The starting design was a 116-residue nanobody (VHH) modelled against a largely helical site on a bacterial DUF6922 domain-containing protein.

Target sequence: MQSNLPKNLNKYFWDTNISNLSLEKNSTYIIERLLELGDLNELEWLNKNYSKEQISKILQSSRRISPKTGNFFSIYYGIPKESLVCMKKHSI

Starting nanobody, numbered sequentially along its chain: EVQLVESGGGLVQAGGSLRLSCAASGSISSNNVMGWYRQAPGKQRVVVASITSSGSTVYSNSVKGRFTISRDNAKNTVYLQMNSLKPEDTAVYYCWLYTSEKRIYWGQGTQVTVSS

Predicted structure:
């Protein structure tokens, strides 16, 4: 189990020292940031370090994820789009 | 530009198997996600499975253990092996491709019909 983020992720976490982040304690922050800003390499990392259930729960409750990001990951993880907070206010 | 062509659908008896293929052509970055969803007439689409270019997979609970997604990166082709088919699996199966540029491409679909 990795306790620290890989250094190549520094560019996604400009507002903190990445070595101070805990995968367990900072999971919401890490998941939200990488879903929104990461590419497919970061998606692979997320899937190896967090469960589908953990990621899906964040997708459903987060107000920091854009509708575009929510749309893709609802398809990828098999979650109804209507259950995502980020899509409810922008679904017209 | 990017085109997705599904094949392998058809009619099969319950308990049978089918293998779907979807070939992607055009200008496609090597890092992508391919997957399947299905839709029966008058019903909402149901996500089936996805696979990244590195081989990580996600399955819906309704197909886990019965369906297997795989891919051939050299051919940009994704496969769906469907075993132990049920009448409830009857649907049009659509292939999709998600690129590193955050674009989604959709296939035209292939019909799968499972008779009881």
């Amino acid at each position: 189990m990795q306790s620290n983020l890989p250094k190549n992720l520094n560019k996604y976490f400009w507002d903190t020292n990445i070595s101070n982040l805990s995968l367990e304690k900072n999971s919401t922050y890490i998941i939200e940031r990488l879903l929104e800003l990461g590419d497919l390499n970061e998606l692979e990392w997320l899937n190896k370090n967090y469960s589908k259930e953990q990621i899906s729960k964040i997708l459903q409750s987060s107000r920091r994820i854009s509708p575009k990001t929510g749309n893709f990951f609802s398809i990828y993880y098999g979650i109804p789009k209507e259950s995502l907070v980020c899509m409810k206010k922008h679904s017209i | 530009e990017v085109q997705l062509v599904e094949s392998g659908g058809g009619l099969v008896q319950a308990g049978g198997s089918l293998r779907l293929s979807c070939a992607a052509s055009g200008s496609i970055s090597s890092n992508n996600v391919m997957g399947w969803y299905r839709q029966a007439p008058g019903k909402q689409r149901v996500v089936v499975a996805s696979i990244t270019s590195s081989g990580s997979t996600v399955y819906s609970n309704s197909v886990k253990g019965r369906f297997t997604i795989s891919r051939d990166n050299a051919k940009n082709t994704v496969y769906l092996q469907m075993n132990s088919l049920k009448p409830e699996d009857t649907a049009v199966y659509y292939c999709w491709l998600y690129t590193s540029e955050k674009r989604i491409y959709w296939g035209q679909g292939t019909q799968v019909t499972v008779s009881s």

CDR1 lay against target L40, N41 and Y76, while CDR2 met Y76 and hydrogen-bonded to E44. CDR3 reached L40, F72 and the E36 backbone, and the framework rested against I75 and G78. All structures, and the effect of every substitution, were computational predictions rather than measurements. Each mutant was made from the running best, initially this design, and compared with it. Substituted positions always belong to the nanobody.

The first mutant changed S to I at position 50, where the CDR2 serine lay against target Y76. This was predicted to hurt binding. No reliable complex emerged, perhaps because a branched side chain needed more room than the tyrosine left.

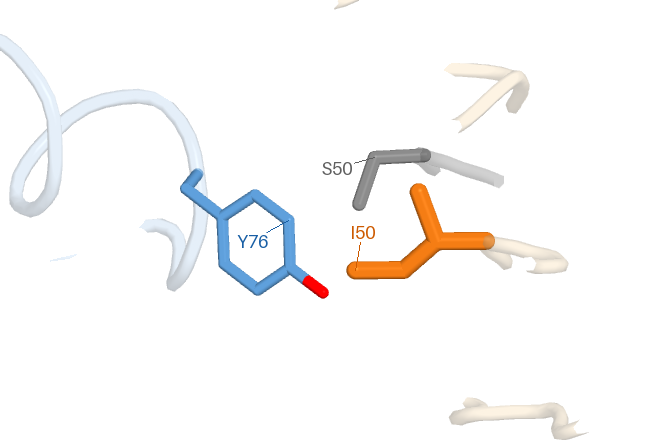
S to I at position 50 beside target Y76, with the old side chain gray, the new one orange and target residues blue. The close-ups each come from a single predicted structure, whose polar contacts are dashed; only those that persist from model to model count as bonds in the text.

The substitution Y to K at position 59 replaced a CDR2 tyrosine that only grazed target K52. Predicted affinity was essentially unchanged. The lysine was just as peripheral, which probably made its charge unimportant, and it was not kept.

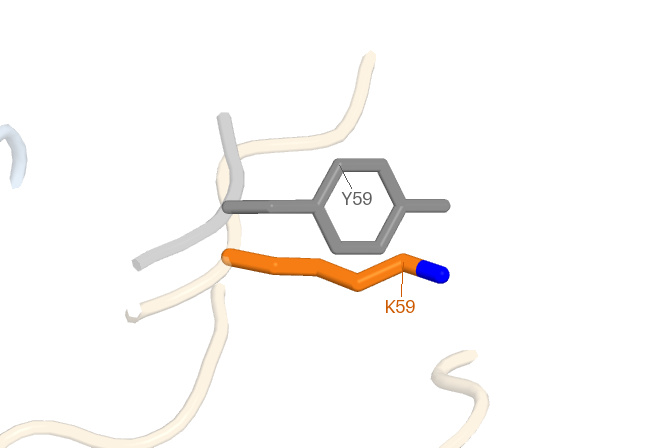
Y to K at position 59, with no target residue near enough to be drawn.

Next came V to W at position 58, a CDR2 site touching target Y76. In the prediction this was a setback. The mutant had no dependable placement, suggesting that the large indole was hard to fit here.

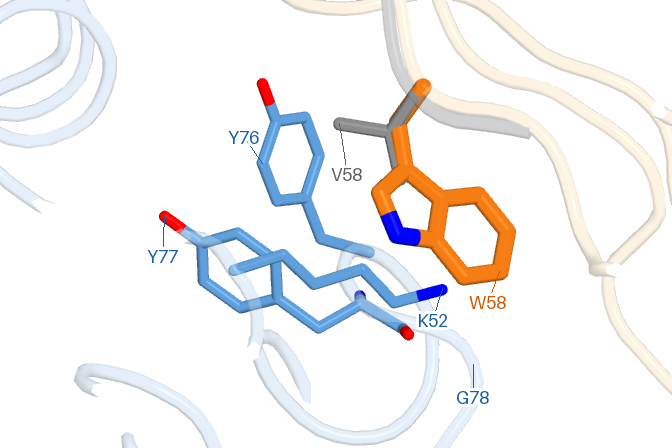
V to W at position 58, overlaid on the earlier pose, with target K52, Y76, Y77 and G78.

V to I at position 33 was combined with I to T at position 104. The CDR1 valine contacted target L40 and Y76, and the CDR3 isoleucine contacted F72. This mutant was a stronger predicted binder and became the running best. I33 kept the valine's partners, whereas T104 only brushed F72. Framework R45 gained target S74 and I75, and K102 bonded to the target L35 backbone, although V58 left Y76. Isoleucine may have filled the hydrophobic surface more fully, but neither substitution was tested alone.

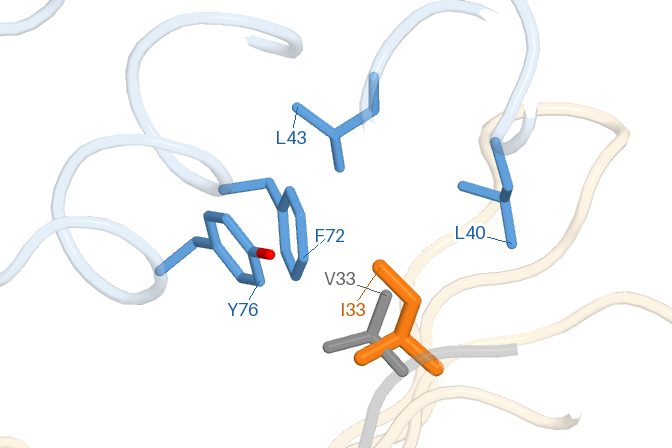
V to I at position 33, with target L40, L43, F72 and Y76.

S to N at position 100 altered a CDR3 serine that scarcely reached target D39 and L40. According to the model, it probably enhanced recognition. The asparagine rested against D39 and hydrogen-bonded to the L40 backbone, its longer amide apparently spanning a gap that serine could not. It joined I33 and T104 in the running best.

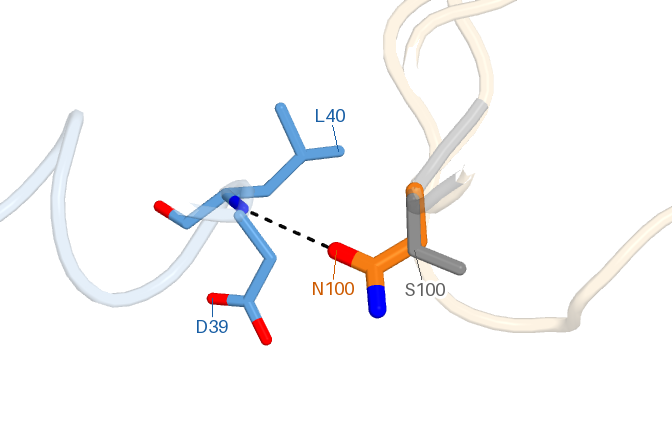
S to N at position 100, with target D39 and L40.

S to F at position 56 concerned a CDR2 serine that by then had no consistent partner. The change was expected to weaken binding. The ring reached target N47 and S54 bonded to E44, but Y98 lost target F73 and K102 its bond to L35. A gain at this polar edge may have come at the expense of CDR3's fit.

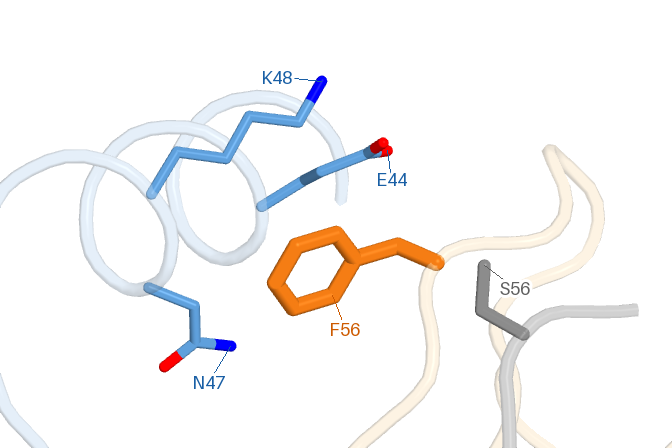
S to F at position 56, with target E44, N47 and K48.

Another mutant paired I to V at position 33 with W to D at position 96. The isoleucine met target L40 and Y76, and the CDR3 tryptophan met F72 and I75. Computed affinity fell sharply, and no convincing complex formed. Since valine had served in the starting design, a carboxylate facing nonpolar residues was the likelier cause, though it was not isolated.

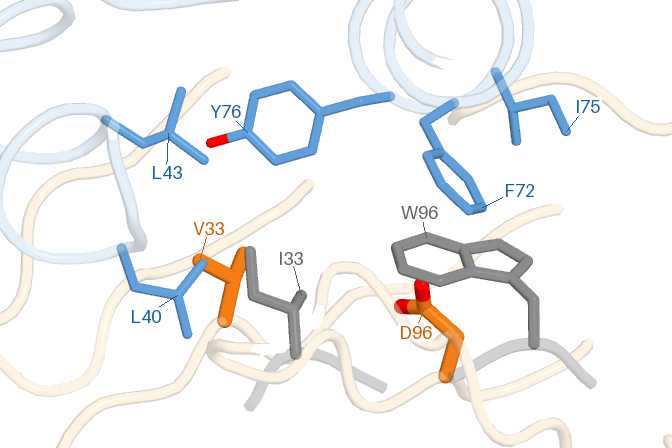
I to V at position 33 and W to D at position 96, with target L40, L43, F72, I75 and Y76.

Y to I at position 98 accompanied N to M at position 100. In CDR3, the tyrosine lay against target L40, F72 and F73, while the asparagine held D39 and the L40 backbone. The pair amounted to a predicted step backward. The nanobody shifted, with I98 on F72 and I75 and M100 on D39, L40 and F72. Despite fresh contacts from CDR1 and CDR2, the loss of backbone hydrogen bonds from positions 100 and 102 may have been decisive.

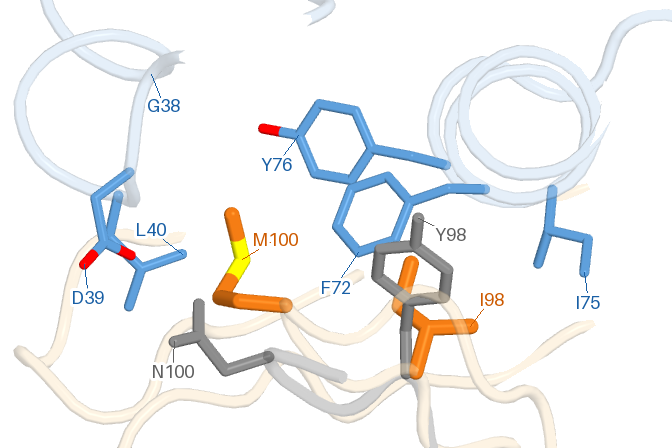
Y to I at position 98 and N to M at position 100, with the old binder overlaid on the new pose, near target D39, L40, F72, I75 and Y76.

Y to P at position 98 and T to Y at position 99 replaced that same tyrosine and a threonine that only skimmed target L40. The result was a far weaker predicted binder, without a well-defined pose. Proline could have distorted CDR3, or the new ring could have crowded it.

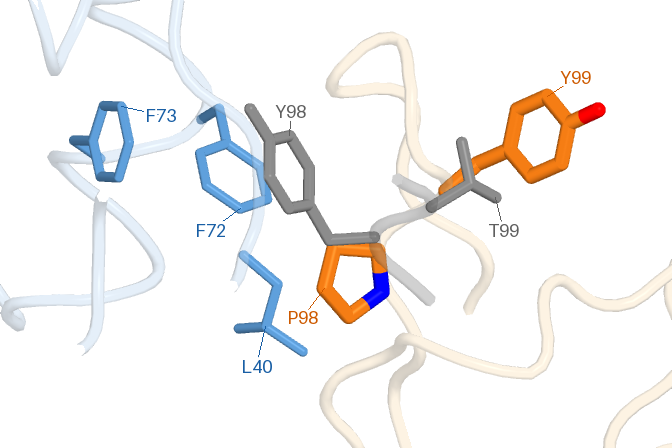
Y to P at position 98 and T to Y at position 99, with target L40, F72 and F73.

N to P at position 31 was tried with T to V at position 99. The CDR1 asparagine rested on target L40, which the threonine hardly reached. The model indicated that recognition was probably severely impaired, and it could not place the nanobody with confidence. Proline may have constrained CDR1, although valine's share was unknown.

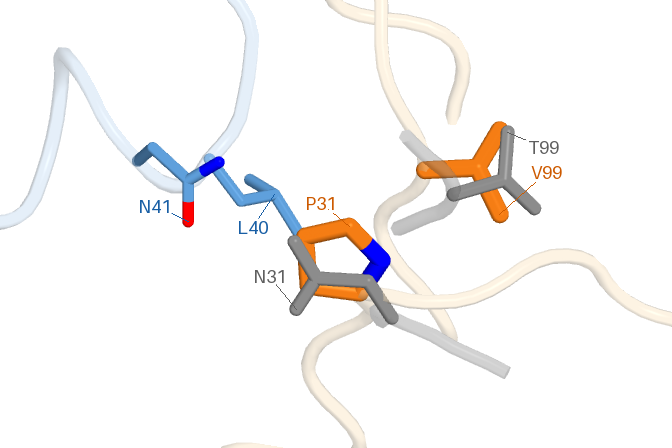
N to P at position 31 and T to V at position 99, overlaid on the earlier pose, with target L40 and N41.

Y to R at position 98 and T to P at position 104 removed the ring contacting target L40, F72 and F73 and a threonine just within reach of F72. Together they were predicted to hurt binding greatly. No trustworthy pose remained, plausibly because of a charge in a hydrophobic patch, a proline in the strand leaving CDR3, or both.

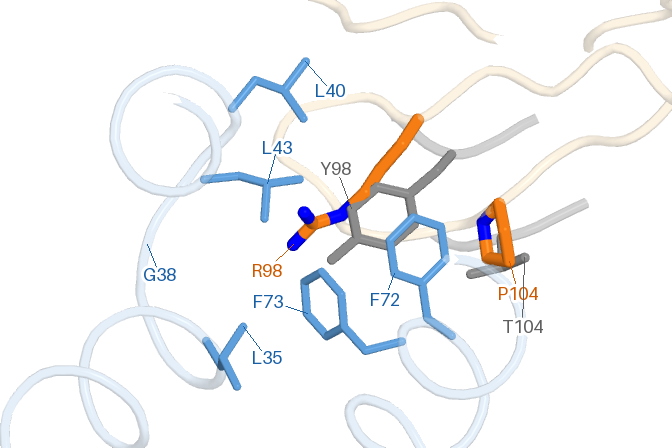
Y to R at position 98 and T to P at position 104, with target L35, G38, L40, L43, F72 and F73.

Y to W at position 98 changed only the residue facing target L40, F72 and F73. Modelled affinity was greatly reduced. Tryptophan retained L40 and F72 but not F73, and W96 lost target I75. Hydrogen bonds gained to target E44 and E36 did not compensate, suggesting that the broader ring fitted poorly.

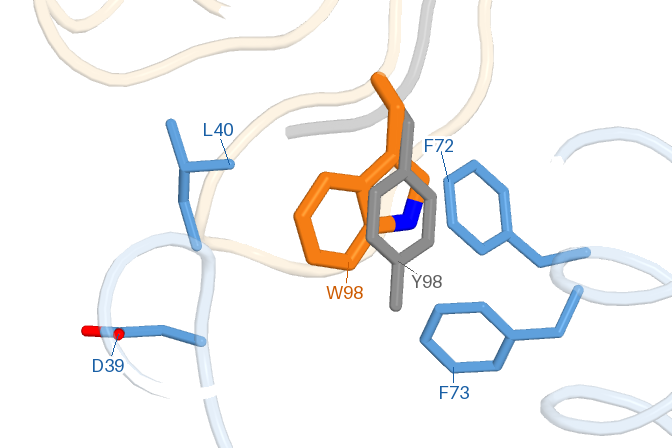
Y to W at position 98, with target D39, L40, F72 and F73.

I to M at position 33 and N to Y at position 100 altered the contacts with target L40 and Y76 and with D39 and the L40 backbone, respectively. On balance, the prediction was a setback. M33 additionally reached L43 and F72, and T104 settled against F72, but Y100 kept only D39. The extra packing may not have repaid the missing hydrogen bond.

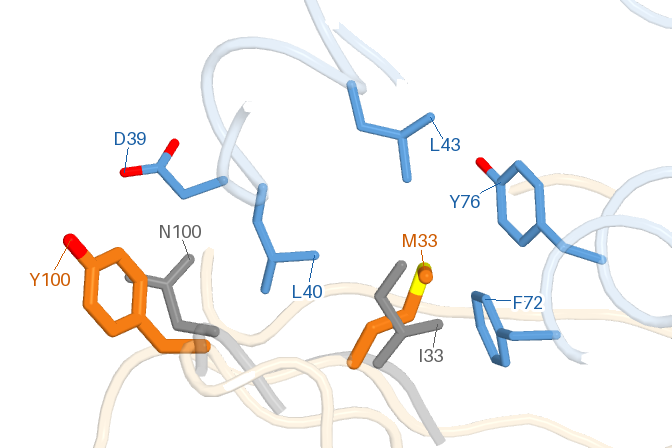
I to M at position 33 and N to Y at position 100, with target D39, L40, L43, F72 and Y76.

Y to F at position 98, with N to Y at position 100, took the hydroxyl from the ring beside target F72 and replaced the amide bonded to L40. This mutant was expected to bind much more weakly than the running best. It lacked a credible pose, so contacts could not show how each substitution contributed.

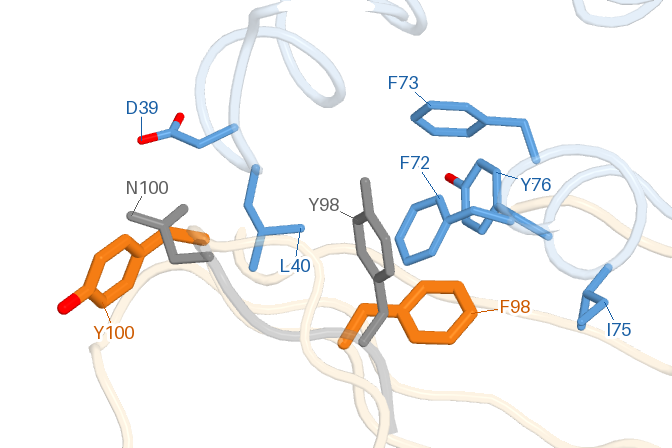
Y to F at position 98 and N to Y at position 100, with target D39, L40, F72, F73, I75 and Y76.

N to S at position 31 and Y to V at position 98 shortened two side chains touching target L40, the latter also touching F72 and F73. By the model's account, recognition probably suffered badly. The complex was left uncertain, perhaps because the smaller residues left this surface underfilled.

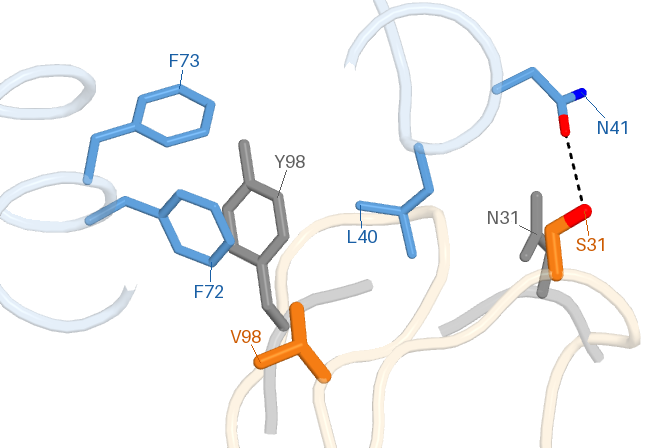
N to S at position 31 and Y to V at position 98, with target L40, N41, F72 and F73.

I to E at position 33 and N to F at position 100 replaced the isoleucine against target L40 and Y76 and the asparagine beside D39. The predicted harm to binding was large, with no reliable arrangement found. Glutamate brought charge to a nonpolar contact, and phenylalanine could not supply the amide's hydrogen bond, so either might have been responsible.

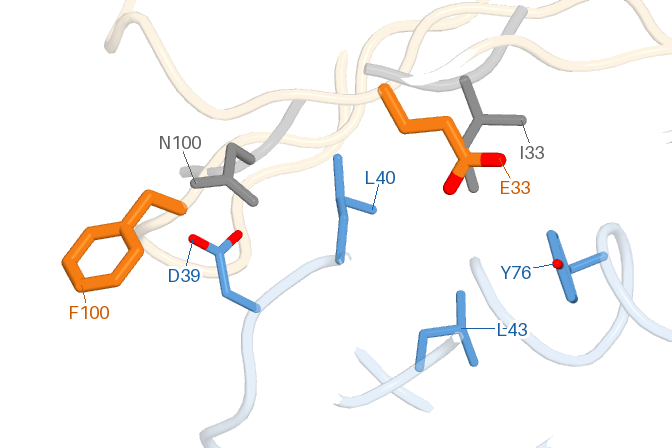
I to E at position 33 and N to F at position 100, with target D39, L40, L43 and Y76.

Y to K at position 98 was joined with N to Y at position 100, again at the sites facing target L40, F72 and F73 and the D39 loop. Predicted affinity dropped steeply, and the nanobody found no settled position. Burying lysine may have compounded the loss of the asparagine.

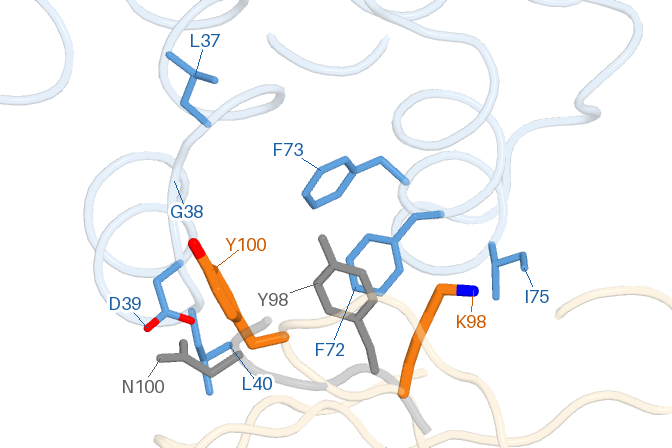
Y to K at position 98 and N to Y at position 100, with target G38, D39, L40, F72, F73 and I75.

V to F at position 58 came with Y to M at position 98. The valine no longer had a regular partner, while the tyrosine still met target L40, F72 and F73. The prediction was a large improvement, and both were kept. F58 lay against target K52, and M98 against F72, I75 and Y76. Framework Y37 bonded to the target I75 backbone, and T52 and S54 to E44, while N31 gave up its packing with L40 and W96 left F72 and I75. Flexible, unbranched methionine may have followed this surface better than the other residues tried, and phenylalanine may have fitted where the larger tryptophan had not, but their contributions could not be separated.

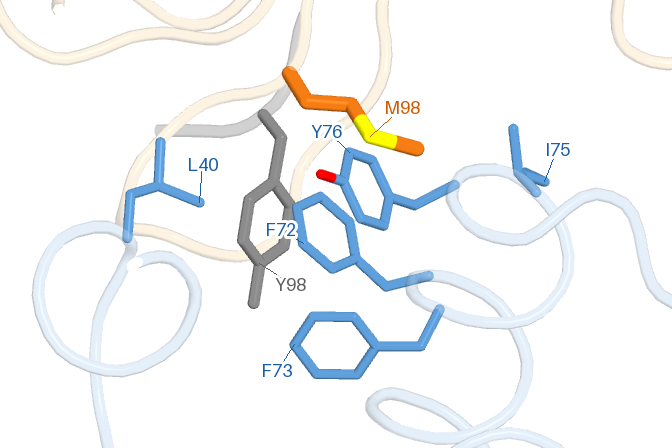
Y to M at position 98, with target L40, F72, F73, I75 and Y76.

This mutant, carrying I33, F58, M98, N100 and T104, was the best overall, with a confidently modelled interface and far better predicted binding than the start.

Final sequence: EVQLVESGGGLVQAGGSLRLSCAASGSISSNNIMGWYRQAPGKQRVVVASITSSGSTFYSNSVKGRFTISRDNAKNTVYLQMNSLKPEDTAVYYCWLMTNEKRTYWGQGTQVTVSS

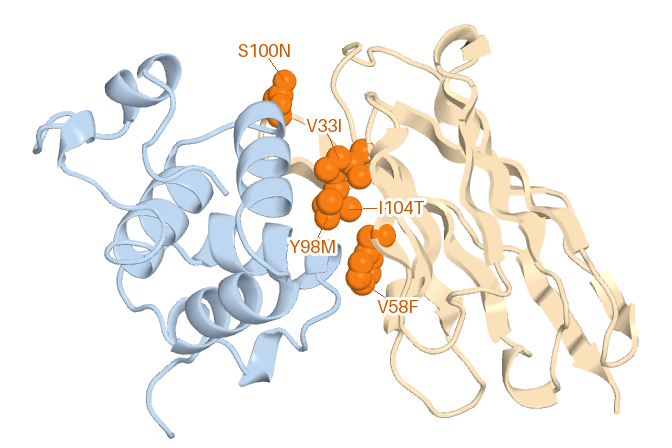
The final complex, with the target pale blue, the nanobody pale orange and side chains that differ from the start as orange spheres.

For this target, the predictions favored hydrophobic coverage of L40, F72, I75 and Y76, surrounded by hydrogen bonds. In the nanobody, that meant isoleucine at 33 and methionine at 98, the latter tested only alongside phenylalanine at 58, with framework Y37 and W106 against target I75. They favored asparagine at 100 for the target L40 backbone, the clearest individual gain. The best model also used small hydroxyl residues at 52, 54 and 56 for target E44, N31 for target N41, the E101 backbone for target K68, and K102 for the target L35 and E36 backbone and the surface around F73. The predictions disfavored isoleucine at 50, phenylalanine at 56 and tryptophan at 58 or 98. On the weaker evidence of paired substitutions, they also argued against charges at 33, 96 or 98, prolines at 31, 98 or 104, and large hydrophobic replacements for N100.